The target is an aspartyl protease family protein from Bacteroidota.

Target sequence: MNIKLKIQKIPPGGSHIFVKGKIGGKKVTYLIDTGASKSVIDKTYVEKHFSELHVVESKHSTTGLGATYDKSSFITIPNIQIGDFIIPKKEFGLLDLSMINTAYQQAGLDPIIVIIGGDILLKYKGIIDYKNKLIKLYSK

Starting nanobody, numbered sequentially along the chain: EVQLVESGGGLVQAGGSLRLSCVASGITNGVDSMAWYRQPPGNERDWVATIFKGLPVSADSVKGRFTVSRDNAKNTLYLQMNSLEPEDTATYYCWDLFEQIWGQGTLVTVSS

All structures and binding effects described here are computed rather than measured.

## Round 1: Ser58Tyr/Phe98Tyr/Gln100Arg

In the starting binder, Ser58 of CDR2 has no lasting contact with the target. In CDR3, Phe98 rests against target Ala36, Leu95 and Ile115, while Gln100 touches target Leu95 and pairs its backbone with that of Asp70. For the triple variant, the interface is predicted to bind better, and this design becomes the template.

Tyr98 keeps the phenylalanine's partners and adds packing and a hydrogen bond to target Asp33, whose carboxylate suits a hydroxyl donor. Arg100 retains the backbone pairing and bonds to the backbone of target Leu94. Tyr58 finds no steady partner. Either new bond could explain the gain, but no mutation is tested alone.

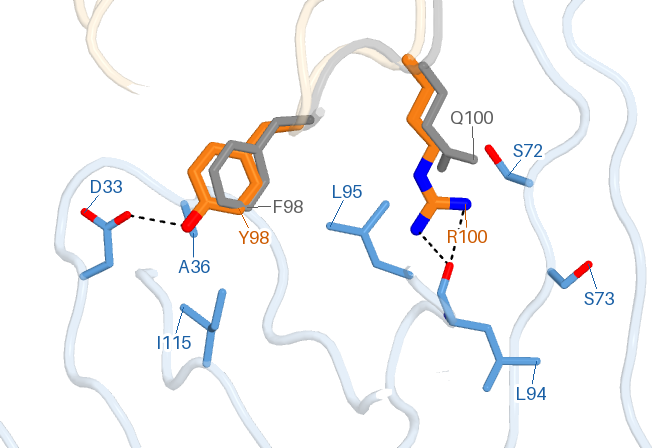
Gln100Arg and Phe98Tyr near target Asp33, Leu94 and Leu95, with old side chains gray, new ones orange and target residues blue. Each close-up shows one of several predicted models, with close polar atoms joined by dashes; only those that persist from model to model count as bonds in the text.

## Round 2: Val57Ile

Val57 of CDR2 lies against Thr102 and Ala103 on a target helix. What Val57Ile produces in the model is essentially unaltered binding, so the template stands.

Isoleucine touches target Ile100 and Ala103, while binder Phe52 loses target Tyr104 and binder Leu55 loses Ala103. The extra carbon appears merely to redistribute the packing.

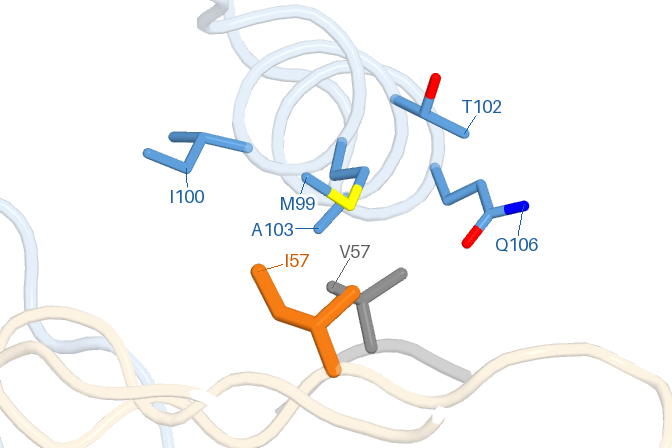
Val57Ile beside target Ile100, Thr102 and Ala103.

## Round 3: Leu97Tyr

Leu97 of CDR3 contacts Leu95 on a target strand. Leu97Tyr is predicted to be favorable for binding and is carried forward.

Tyrosine reaches both Leu95 and Ile100 of the target. Its broad ring plausibly covers this hydrophobic surface better, even though binder Phe52 parts from target His16 and binder Tyr98 from Leu95.

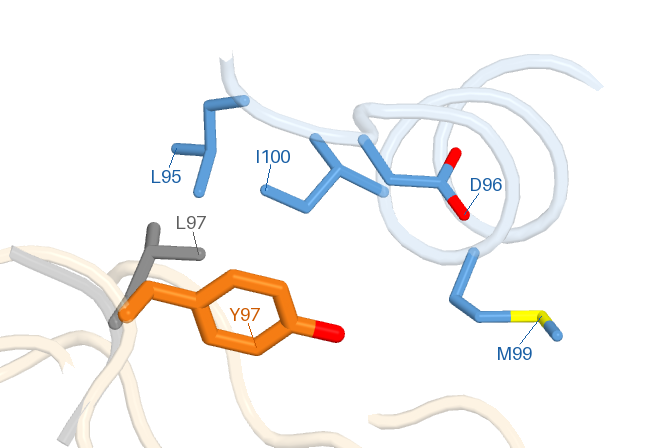
Leu97Tyr with target Leu95, Asp96, Met99 and Ile100.

## Round 4: Ile101Thr

Ile101 of CDR3 sits against Ala67 and Tyr69 in a target loop. With Ile101Thr, the modelled association seems to hold, and the template keeps isoleucine.

Threonine only grazes Tyr69, and binder Gln104 loses target Gly66. Side-chain packing at this spot probably contributes little.

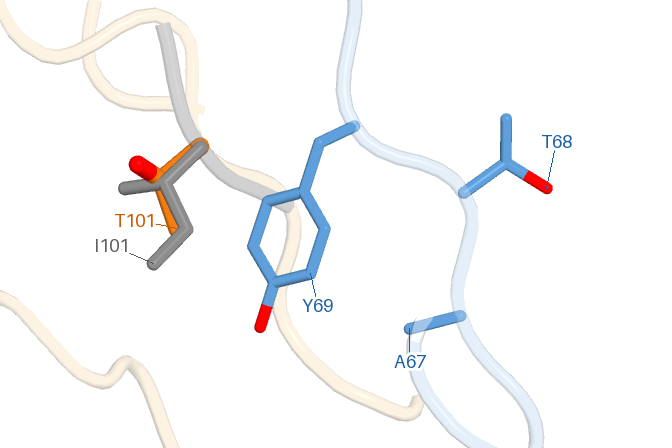
Ile101Thr alongside target Ala67, Thr68 and Tyr69.

## Round 5: Gly54Asn/Val57Ile/Arg100Pro

In CDR2, Gly54 brushes target Pro11 and Val57 meets target Thr102 and Ala103. In CDR3, Arg100 bonds to the backbones of target Asp70 and Leu94 and touches Leu95. Consider the three mutations together: they are predicted to hurt binding severely, and none is kept.

Asn54 gains hydrogen bonds to target His16 and the backbones of Ile10 and Pro12, and Ile57 packs as in round 2. Pro100 retains only the Asp70 bond. Binder Lys53 loses its backbone bond to His16, and binder Asp32 approaches the like-charged target Asp33. Lost contacts and repulsion may outweigh the new bonds, although no single mutation can be blamed.

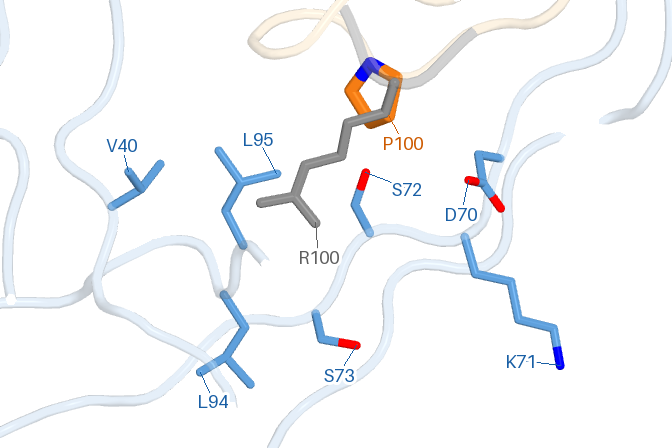
Arg100Pro near target Asp70, Leu94 and Leu95.

## Round 6: Phe52Met/Val57Thr/Arg100Tyr

Phe52 of CDR2 nestles among target Leu31, Ile100, Tyr104 and Ile115. Binder Val57 lies on the target helix, and binder Arg100 engages target Asp70, Leu94 and Leu95. In silico, the variant's affinity declines steeply relative to the template, which is retained.

No reliable bound arrangement emerges, so contacts cannot explain the loss or divide it among the mutations.

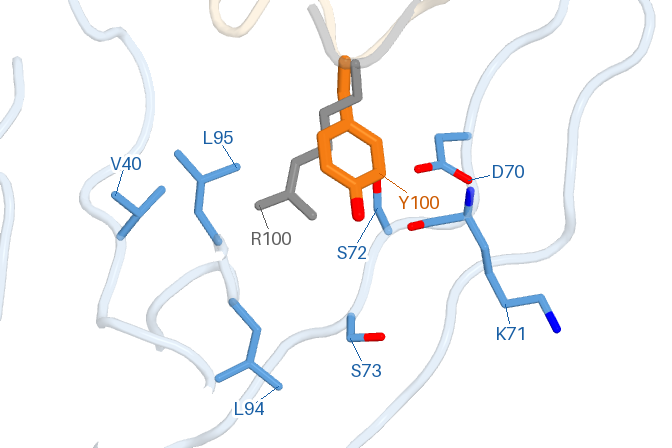
Arg100Tyr, superimposed on the template's pose, near target Asp70, Leu94 and Leu95.

## Round 7: Leu55Val

Leu55 of CDR2 bridges target Ile10 and the helical residues Ala103 and Tyr104. For the Leu55Val variant, the interface is predicted to bind far worse, and leucine stays.

Valine reaches only Ile10, and binder Phe52 also loses Tyr104. A new contact between binder Pro56 and target Pro12 does not compensate. The branched valine is probably too short to span strand and helix.

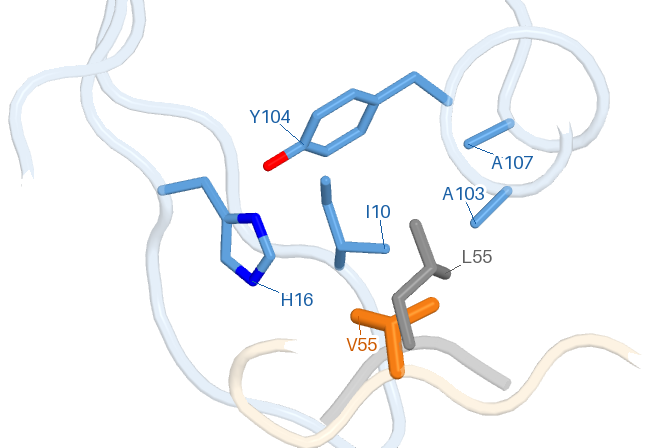
Leu55Val among target Ile10, Ala103 and Tyr104.

## Round 8: Asn29Tyr/Gly30Arg/Tyr97His

In CDR1, Asn29 touches target Gly35 and Gly30 has no regular partner. Tyr97 of CDR3 covers target Leu95 and Ile100. This combination produces much weaker computed binding and is discarded.

Arg30 takes over the Gly35 contact, leaving Tyr29 unengaged. His97 keeps Leu95 and bonds to the backbone of target Asp96, but gives up Ile100. Among other losses, binder Trp102 no longer pairs with the backbone of target Thr68. The cost may reflect a wider loosening around CDR3, which cannot be traced to one mutation.

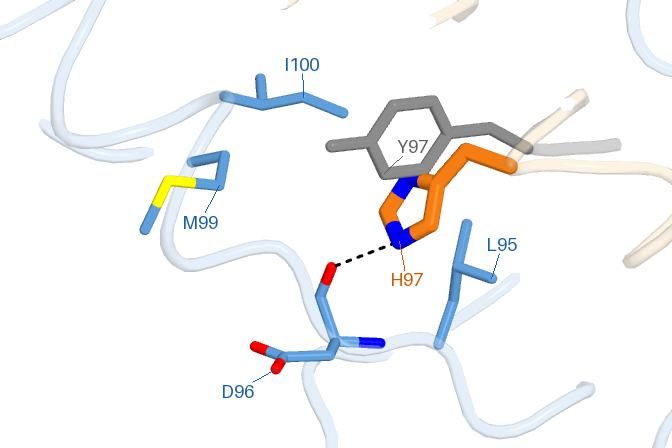
Tyr97His with target Leu95, Asp96 and Ile100.

## Round 9: Phe52Ser

The ring of binder Phe52 occupies the hydrophobic patch formed by target Leu31, Ile100, Tyr104 and Ile115. Phe52Ser is predicted to be strongly unfavorable for binding, leaving the template unchanged.

The variant cannot be placed on the target with confidence. A small polar side chain would presumably leave this patch uncovered.

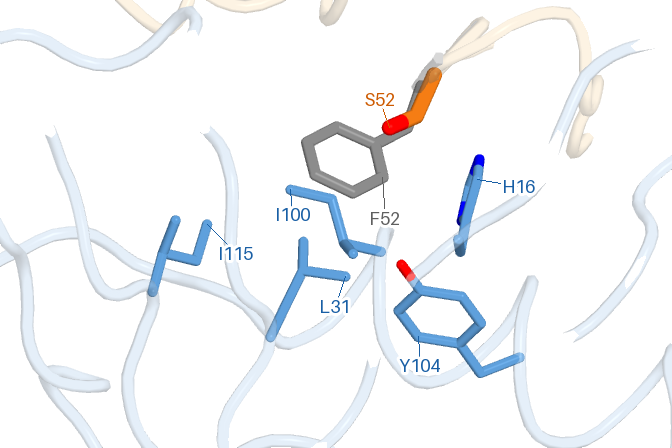
Phe52Ser, overlaid on the template's pose, among target Leu31, Ile100, Tyr104 and Ile115.

## Round 10: Phe52Leu

Here an aliphatic side chain replaces binder Phe52, whose ring contacts the same four target residues. With Phe52Leu, the modelled association seems to deteriorate sharply, and phenylalanine is retained.

Leucine keeps target Ile100 and Tyr104 and adds packing and a backbone hydrogen bond with His16, but misses Leu31 and Ile115. Taken with the serine result, this suggests that the site needs the ring's size and shape as well as its hydrophobicity.

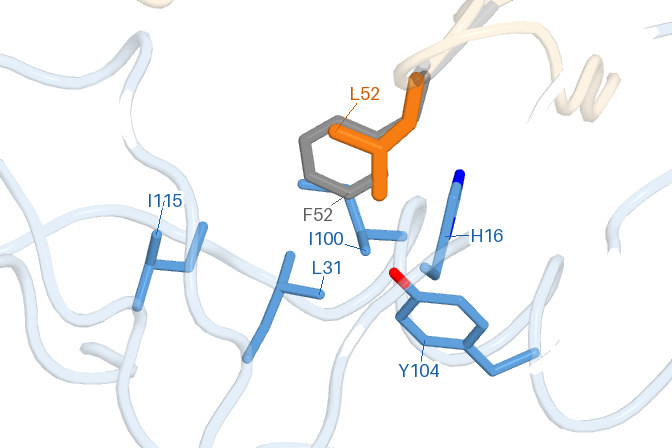
Phe52Leu among target His16, Leu31, Ile100, Tyr104 and Ile115.

## Round 11: Val57Gly

Binder Val57 leans on target Thr102 and Ala103. Consider removing its side chain through Val57Gly: this is predicted to help binding, and the variant becomes the template.

Glycine only skims target Ala103 and Gln106, but other binder residues engage the helix. Trp47 meets Thr102, the Tyr58 backbone bonds to Gln106, and Lys63 rests against Gln106. Binder Asn29 and Tyr97 lose packing with target Gly35 and Leu95, respectively. Glycine may let the surrounding binder surface settle against the helix in a way that valine and isoleucine do not.

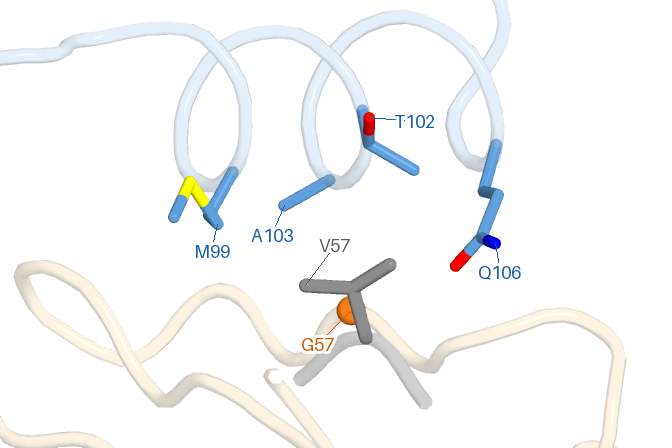
Val57Gly beside target Thr102, Ala103 and Gln106.

## Round 12: Phe52Pro/Gly54Ser/Tyr98Arg

Binder Phe52 now touches target His16 as well as the hydrophobic patch, and binder Gly54 lightly contacts target Ile10 and Pro11. Binder Tyr98 bonds to target Asp33 and lies against Gly35 and Ala36. In silico, the variant's affinity falls far below the template's, and the mutations are dropped.

The model offers no dependable complex to inspect. Removing the Phe52 ring could suffice, judging from rounds 9 and 10, but the other mutations may contribute.

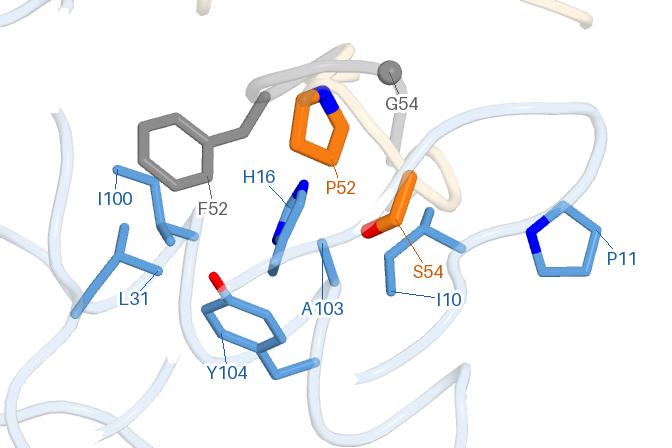
Phe52Pro and Gly54Ser, placed on the template's pose, near target Ile10, Pro11, Leu31 and Tyr104.

## Round 13: Gly54Ser

Binder Gly54, in marginal contact with target Ile10 and Pro11, is now mutated alone. For the Gly54Ser variant, the interface is predicted to bind about as before, so the template keeps glycine.

Serine makes the same faint contacts. Binder Trp95 trades its hydrogen bond to target Asp70 for packing and leaves target Leu95, while binder Lys63 leaves target Gln106, all at no evident cost. Serine is therefore unlikely to account for round 12 by itself.

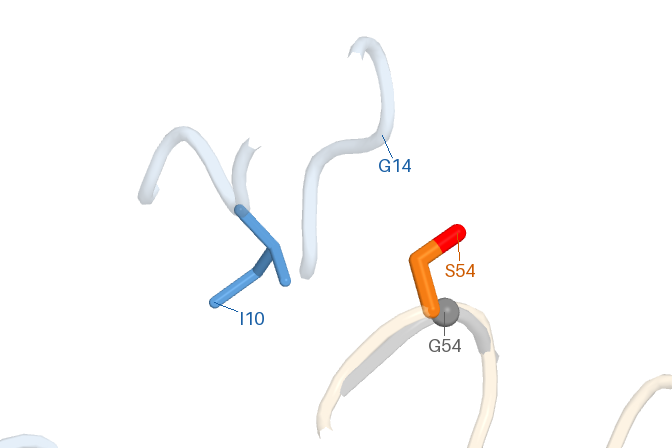
Gly54Ser near target Ile10 and Gly14.

## Round 14: Pro56Leu

Pro56 of CDR2 scarcely reaches target Ala103 and Gln106. What Pro56Leu produces is practically unchanged computed binding, and it is not adopted.

Leucine remains equally peripheral, which probably explains the tolerance. Binder Tyr98 gains target Leu95 and Ile115, perhaps offsetting contacts lost by binder Lys63 and Trp95.

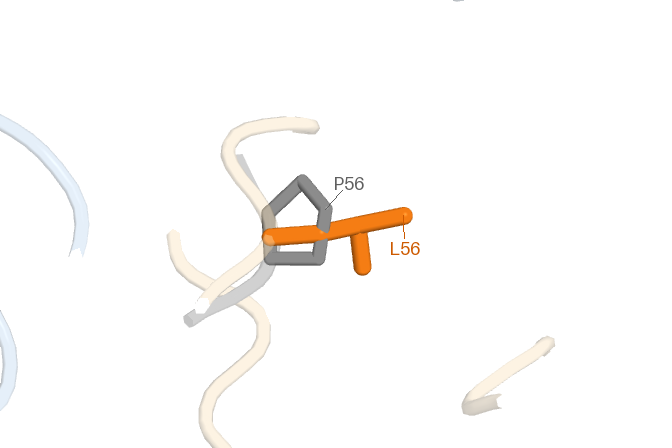
Pro56Leu, with no target residue near enough to be drawn.

## Round 15: Phe52Gly/Gly57Ser/Arg100Val

On the binder, Phe52 fills the hydrophobic patch, Gly57 grazes the target helix, and Arg100 holds target Asp70, Leu94 and Leu95. The combination is predicted to be highly unfavorable for binding, and the template stands.

The bound geometry is too uncertain to yield contacts. The result agrees with every other replacement of Phe52, although the three effects cannot be separated.

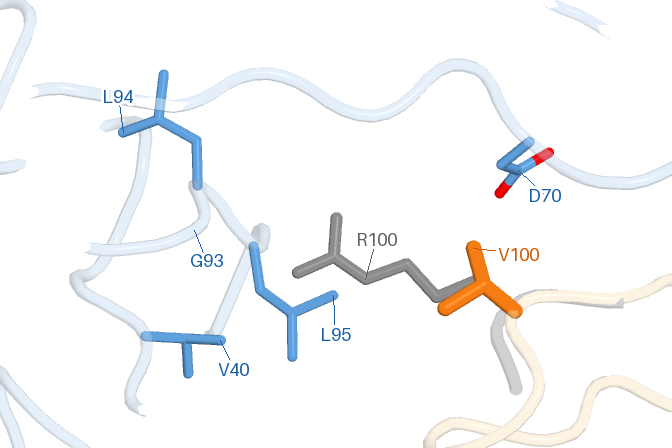
Arg100Val, set onto the template's pose, near target Asp70, Leu94 and Leu95.

## What the predictions favor

The best design carries Val57Gly/Ser58Tyr/Leu97Tyr/Phe98Tyr/Gln100Arg and is predicted to bind far better than the starting nanobody, through a confidently modelled interface.

Final sequence: EVQLVESGGGLVQAGGSLRLSCVASGITNGVDSMAWYRQPPGNERDWVATIFKGLPGYADSVKGRFTVSRDNAKNTLYLQMNSLEPEDTATYYCWDYYERIWGQGTLVTVSS

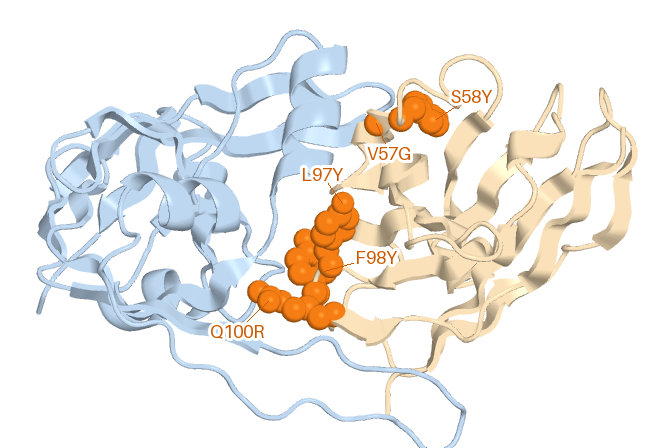
The final complex, with the target pale blue, the binder pale orange and side chains that differ from the start as orange spheres.

In CDR2, the predictions favor Phe52 against the target's hydrophobic patch, a side chain with leucine's reach at 55, and glycine at 57 beside the target helix. Binder Lys53 forms a salt bridge with target Asp33, though it is never varied.

In CDR3, they favor tyrosine at 97 against target Ile100. Tyr98 and Arg100 offer hydrogen bonds to target Asp33 and the Leu94 backbone, but their benefit is seen only jointly with Tyr58. Binder Trp95, Arg100 and Trp102 also bond to the target loop bearing Thr68 and Asp70.

Serine at binder position 54, leucine at 56 and threonine at 101 are tolerated without predicted gain. The clearest changes to avoid are shortening Leu55 and removing the aromatic ring of Phe52, even in exchange for a hydrophobic leucine.